Biochemist: The target is a bacterial DNA-binding protein, with this sequence: MVDVGKQIDYWRTGGDEDFAAAESLLEKDHLRHSLFFMHLAIEKMLKAHVTRQTRDVPPRIHNLIRLAEIAKLKLDEERKEFLREFGAYQLEGRYPDFVQVPVESGLARDEMSRAGEMLIWLKKQL

The starting nanobody, numbered sequentially along its chain, is: QVQLQESGGGLVQPGGSLRLSCAASGSSIRSSVVGWYRQAPGKQREPVAISYAPSRTSYAEPVKGRFTISRDNAQNKVYLQMNSLKPEDTAVYYCWLFDLDSERQSWGQGTQVTVSS

Structure prediction before any mutation:
Amino acid sequence: MVDVGKQIDYWRTGGDEDFAAAESLLEKDHLRHSLFFMHLAIEKMLKAHVTRQTRDVPPRIHNLIRLAEIAKLKLDEERKEFLREFGAYQLEGRYPDFVQVPVESGLARDEMSRAGEMLIWLKKQL
Amino acid sequence: QVQLQESGGGLVQPGGSLRLSCAASGSSIRSSVVGWYRQAPGKQREPVAISYAPSRTSYAEPVKGRFTISRDNAQNKVYLQMNSLKPEDTAVYYCWLFDLDSERQSWGQGTQVTVSS
């Protein structure tokens, strides 16, 4: 029997910790890794929602749209597009064999603002 | 099975322009990261432009301001507009796609771009 409350707290806390890490990485100009941790924060927060909805351990996937679907979240088109776009940032830390172009600070700072807004909203929906 | 077909390469004078096209099948570019890489003779393949989303793009420093990546989601095509071409841009250009659903990458066969007098 899964302790649903503890699992929700595990994922939510992990998401908050990863977002704090993304903020620190941005401050130190580690832009690619900041984007990766922004993605990971959103992924973990979505897994908290999956746990609440299914009362079970979430699947081991990284697809943000798929996690939102499993969680049965009601998303407007803007939030769906956000999840599609942020799903791309898993590349910045999961696939080290990809040769990558530099990320610009303005892009990373804009994405930090967007990720923060989305995380606040996701937490309020728990 | 994902297939990527590039077109639009060729010979062009310095300062000229070319537009590369990549037709994708077997995967939707809307749910993918897409991009262009290039490989010059005797060099390693290097990224040129990456589109994480229609408005979220990154460019290698030597091409910034001269090259533009874009998408046509309806036709499932990716483009690279190359302006102010230089001899240093001479390379085989490869379309690249990372399918976010399957977490698999795919490459095209490449198209030759030659910038020469």

Structural biologist: All the structures and binding outcomes here are computer predictions rather than measurements.

Biochemist: Is this binder improved by S55G, in CDR2?

Structural biologist: It appears so in the predictions, and this becomes the parent sequence. Neither serine nor glycine keeps a steady contact with the target. Next door, binder R56 gains packing against target L107, while framework P47 loses target Q100. Glycine may let the loop settle differently, an indirect effect.

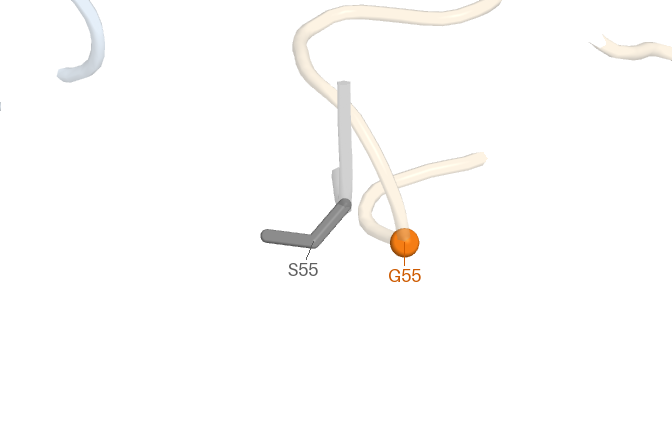
The S55G site, with no target residue close enough to draw; close-ups show old side chains in gray, new ones in orange and target residues in blue. Only one of the repeated predictions is pictured each time, with dashes for its possible hydrogen bonds; the description keeps to bonds found in a majority of the models.

Biochemist: How would you tag S31N+Y52N, in CDR1 and CDR2: better, worse or tie?

Structural biologist: Worse, as modelled, so the parent sequence stays. Binder N31 gains a hydrogen bond to target R84. However, binder Y52 lies against target A88, Y89 and E92 and hydrogen-bonds to E92, whereas the shorter asparagine keeps only A88. That lost reach may be the cost, though the two replacements aren't separated.

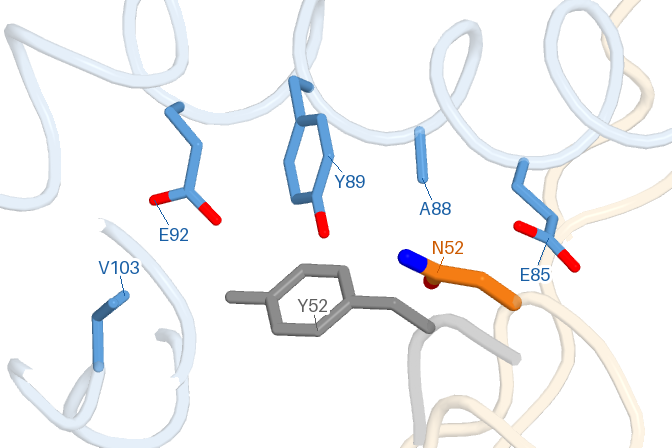
Y52N, with target E85, A88, Y89, E92 and V103.

Biochemist: True or false: A53S+D101G, in CDR2 and CDR3, makes a weaker binder.

Structural biologist: False, it is predicted to be stronger, and both replacements join the parent sequence. Binder 53 rests against target E85 either way, and binder 101 only grazes target N63 before and after. Framework Y37 gains a hydrogen bond to the backbone of target F98, but the contacts don't reveal which replacement helps.

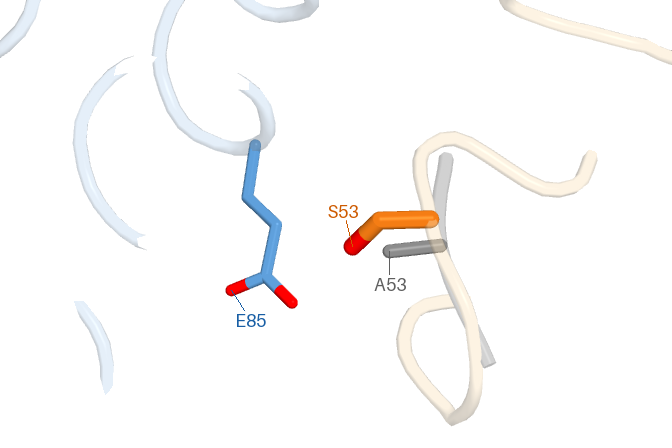
A53S, beside target E85.

Biochemist: What happens to binding with Y52R, in CDR2?

Structural biologist: Predicted binding goes up, and R52 is carried forward. Arginine gives up some of tyrosine's packing, including target V99 and L107, but still lies along target A88 and Y89. The hydrogen bond to target E92 becomes a salt bridge. A long side chain with a positive tip seems to suit this helix, offering both packing and a complementary charge.

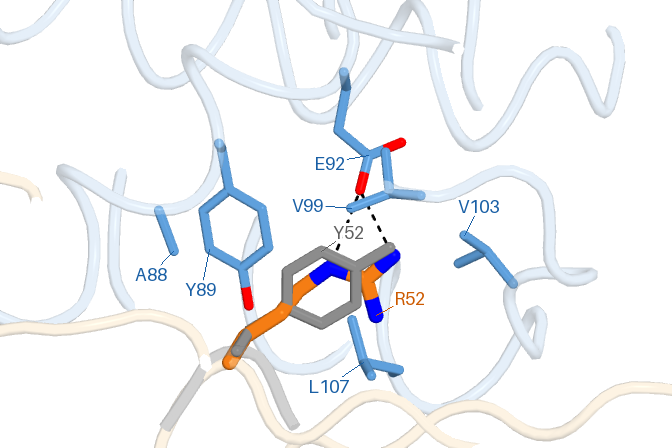
Y52R, with target A88, Y89, E92, V99, V103 and L107.

Biochemist: Does the I29V variant, changed in CDR1, hold the target more tightly?

Structural biologist: Seemingly not; its computed grip stays similar, and the parent sequence keeps isoleucine. Neither side chain touches the target steadily, so trimming one carbon probably matters little.

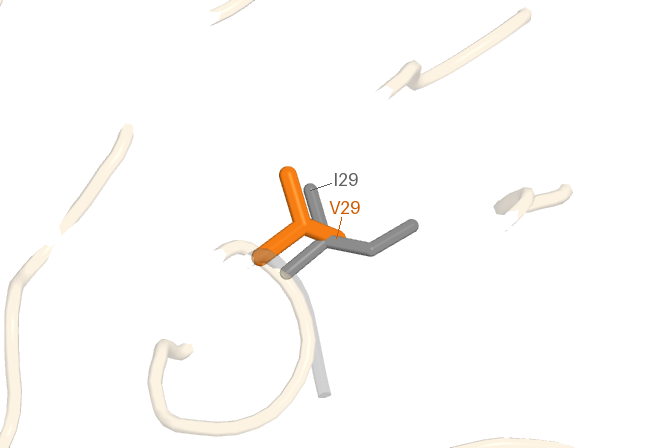
The I29V site, with no target residue near enough to draw.

Biochemist: Does R56V+F98W, in CDR2 and CDR3, compromise recognition?

Structural biologist: Yes, severely, according to the predictions, so neither is kept. Binder R56 stretches across target L107, E111 and R114 and forms a salt bridge with E111. Valine loses all that and touches only target V103. Tryptophan at binder 98 keeps phenylalanine's partners, target L91, Y95 and F98. The missing arginine is the more obvious suspect, but the bigger ring could also contribute.

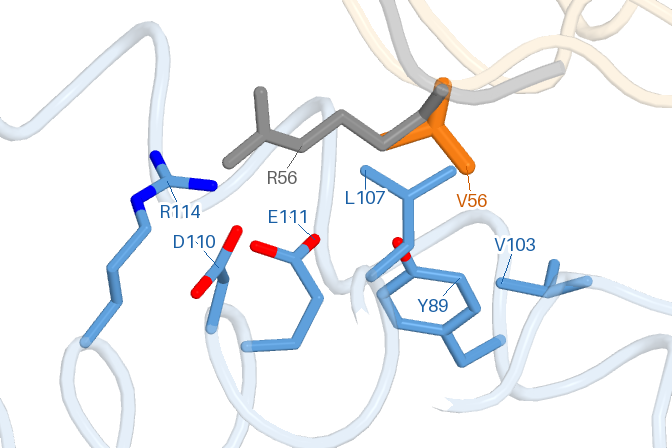
R56V, with target Y89, V103, L107, D110, E111 and R114.

Biochemist: Is the binder improved by S58F, in CDR2?

Structural biologist: It appears not; modelled binding worsens sharply, and serine stays. Binder S58 sits against V101 in a target loop. Phenylalanine adds target P102, but framework P47 loses V101, and framework Y37 loses its hydrogen bond to the target backbone. I infer that the ring is too bulky for this close approach and disturbs the surrounding fit.

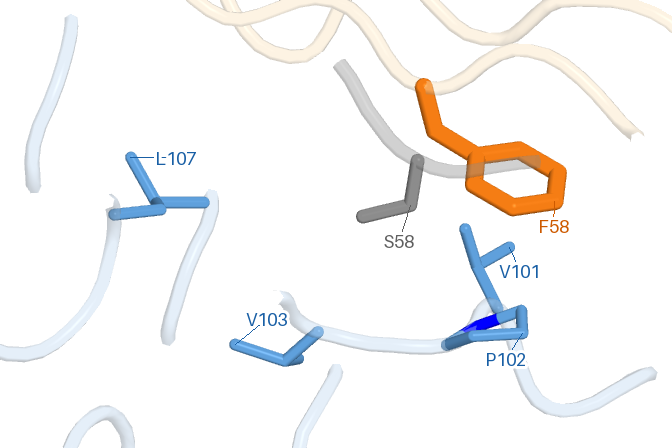
S58F, with target V101, P102, V103 and L107.

Biochemist: Better, worse or tie for L100T, in CDR3?

Structural biologist: Worse, by prediction, so leucine remains. Binder L100 covers target G87 and A88 and makes a backbone hydrogen bond to target N63. Threonine keeps G87 and bonds to target Q90 instead, but both it and binder R52 lose A88. Glycine and alanine leave a shallow patch on the helix, which the larger, nonpolar leucine probably fills better.

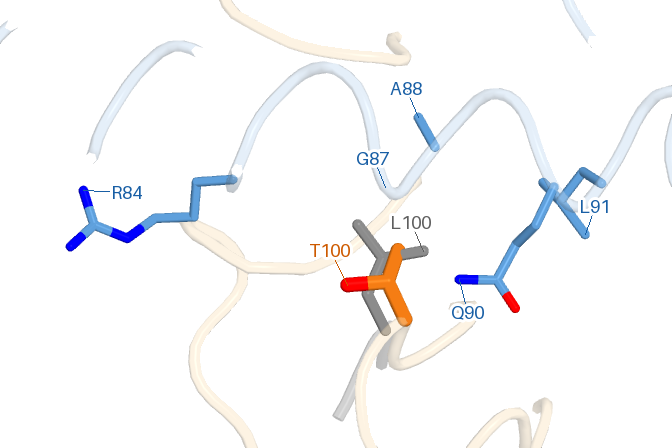
L100T, with target R84, G87, A88, Q90 and L91.

Biochemist: True or false: Q105N, in CDR3, weakens binding.

Structural biologist: False; predicted binding barely shifts, and the parent sequence is unchanged. Both amides lean on target F98, so this contact seems to tolerate a shorter neutral side chain.

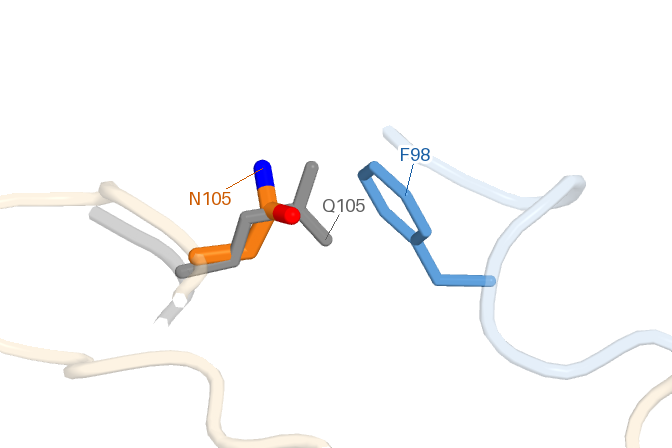
Q105N, beside target F98.

Biochemist: What happens to binding with P54M+F98M, in CDR2 and CDR3?

Structural biologist: It is expected to drop steeply, and both are discarded. Binder P54 hardly meets target E85, while methionine reaches target E81, E85 and R114. At binder 98, methionine keeps target L91 and F98 but trades Y95 for A88, which binder V33 loses. Proline may be shaping CDR2, or the aromatic ring may fit its hydrophobic surroundings better; this pair can't distinguish those explanations.

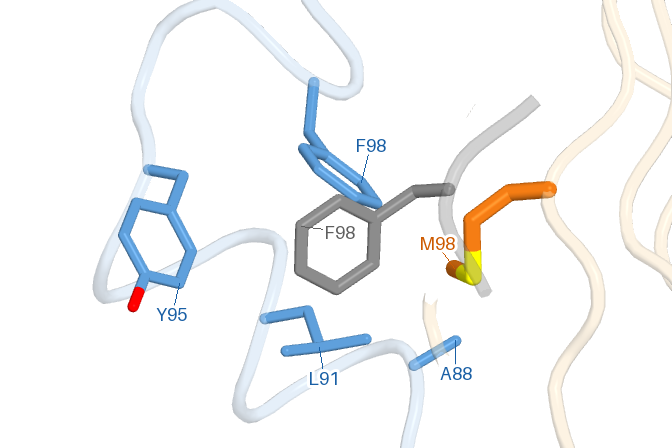
Binder F98M, with target A88, L91, Y95 and F98.

Biochemist: Does R30Y+Q105E, in CDR1 and CDR3, hold on more tightly?

Structural biologist: Seemingly yes, as computed, and this is the new parent sequence. Binder R30 puts a positive charge beside target R84. Tyrosine removes that likely repulsion, keeps the packing, and hydrogen-bonds to both target E81 and R84. Binder 105 exchanges packing on target F98 for a hydrogen bond to target Y95. Binder R52 also gains a hydrogen bond to the backbone of target V101. Either replacement, or both, could account for the gain.

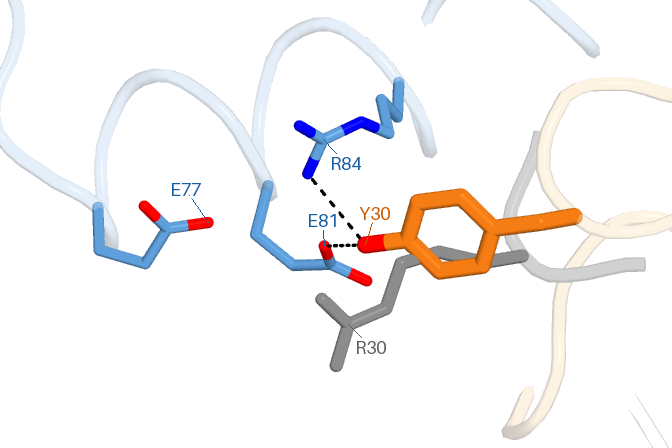
R30Y, with target E77, E81 and R84.

Biochemist: Is recognition compromised by I50D+S53R, both in CDR2?

Structural biologist: Yes, predicted recognition suffers badly, so the parent sequence stands. Binder I50 nestles against target F98 and V101; aspartate keeps only V101 and brings a charge to a hydrophobic spot. Binder R53 forms salt bridges with target E85 and E111, but it approaches the like-charged target R114, and binder R56 loses its own bridge to E85. Burying the acid may be costly, and the two arginines may compete.

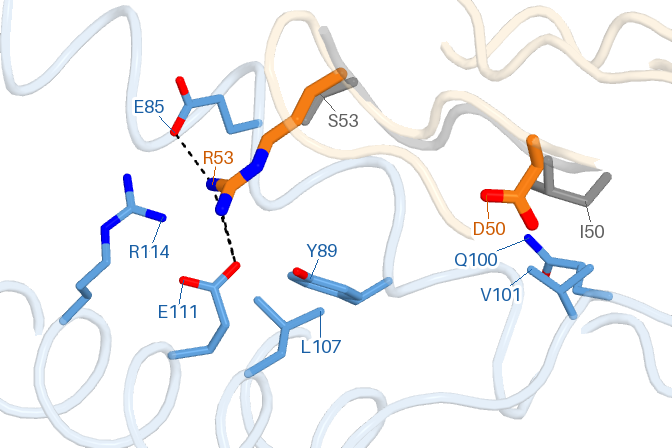
I50D+S53R, with target E85, Y89, Q100, V101, L107, E111 and R114.

Biochemist: Does E105R, in CDR3, improve the binder?

Structural biologist: It appears not; computed binding is much worse, and glutamate stays. Arginine gives up the hydrogen bond to target Y95 for a salt bridge with target D97 and packing on target F98. Meanwhile, binder P47 loses D97, binder I50 loses F98, and binder R52 loses its bond to the target backbone. Since the shorter glutamine and asparagine perform alike without the Y95 bond, I suspect arginine's size or charge unsettles this loop contact.

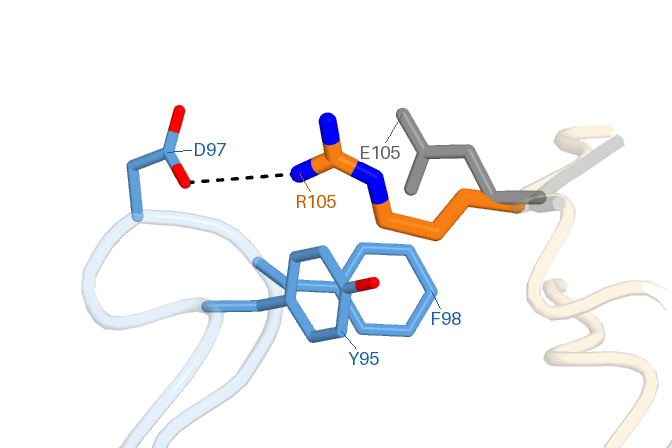
E105R, with target Y95, D97 and F98.

Biochemist: Which tag fits E103D, in CDR3: better, worse or tie?

Structural biologist: A predicted tie, so the parent sequence keeps glutamate. Binder E103 lies against target H62 and hydrogen-bonds to its backbone. The shorter aspartate merely brushes target H62, Q90 and R94, suggesting that the bond contributes little.

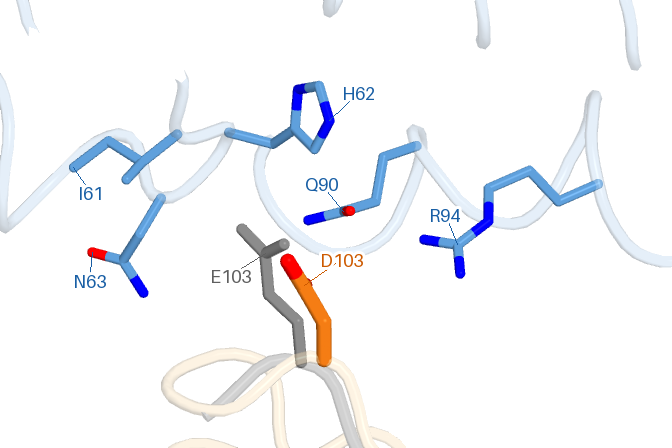
E103D, with target I61, H62, N63, Q90 and R94.

Biochemist: True or false: S58P, in CDR2, makes a weaker binder.

Structural biologist: True, far weaker in the predictions, and it is dropped. In the current parent sequence, S58 touches target V101 and hydrogen-bonds to the backbone of target P102. Proline contacts target V101, P102 and V103, but cannot donate a hydrogen bond, and it constrains the binder's backbone. Together with the phenylalanine result, this suggests that a small polar residue matters more here than extra packing.

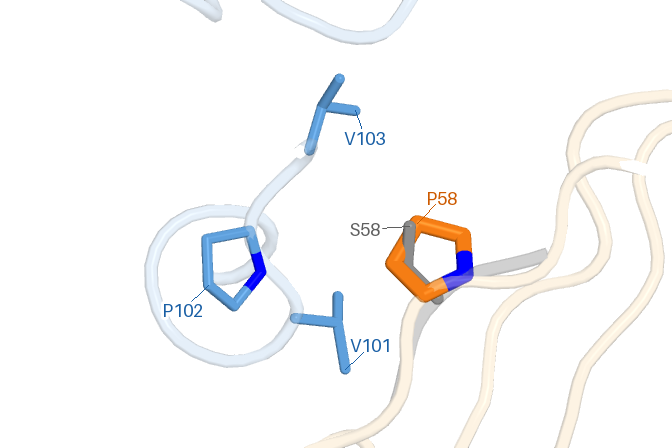
S58P, with target V101, P102 and V103.

Biochemist: What does R56K, in CDR2, do to binding?

Structural biologist: It likely stays put, by prediction, and arginine is retained. Lysine preserves the salt bridges to target E85 and E111 and the packing on target L107, and remains near target R114. Either long, positive side chain seems to serve.

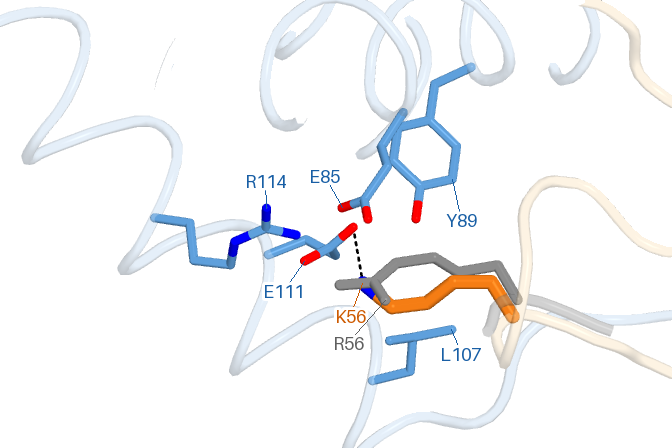
R56K, with target E85, Y89, L107, E111 and R114.

Biochemist: Which design is best overall?

Structural biologist: The one carrying R30Y+Y52R+A53S+S55G+D101G+Q105E. It is predicted to bind far better than the starting nanobody, with a confidently modelled interface. Its sequence is: QVQLQESGGGLVQPGGSLRLSCAASGSSIYSSVVGWYRQAPGKQREPVAISRSPGRTSYAEPVKGRFTISRDNAQNKVYLQMNSLKPEDTAVYYCWLFDLGSERESWGQGTQVTVSS

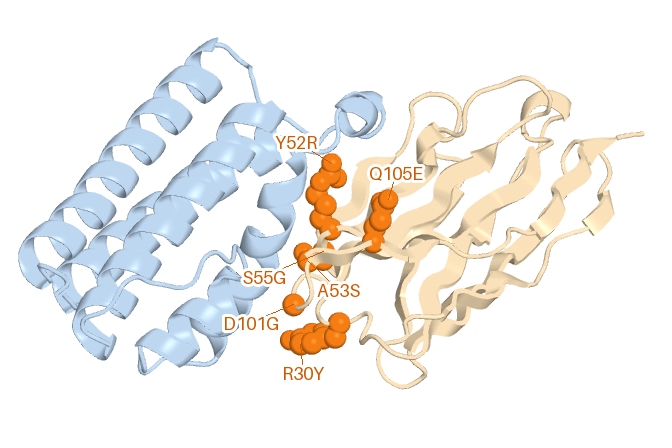
The whole final complex, with the target in pale blue, the binder in pale orange and side chains that differ from the start as orange spheres.

Biochemist: So what does this target want from a binder?

Structural biologist: The predictions favor long, positive side chains facing its helical glutamates: arginine at binder 52 for target E92, and arginine or lysine at binder 56 for target E85 and E111. They favor leucine at binder 100 over target G87 and A88, and small, polar serine at binder 58 against target V101 and P102. Glycine suits binder 55, apparently indirectly.

Paired replacements give less certain support for tyrosine at binder 30 by target E81 and R84, glutamate at binder 105 by target Y95, and hydrophobic I50 and F98 on the binder, facing target F98, V101 and L91. Binder positions 29 and 103 tolerate conservative shortening.

The predictions argue against phenylalanine or proline at binder 58, threonine at 100 and arginine at 105 and, more tentatively, against short side chains at 52 or 56 and an acid at 50. An added contact, even a salt bridge, can be a poor trade when the surrounding fit is disturbed.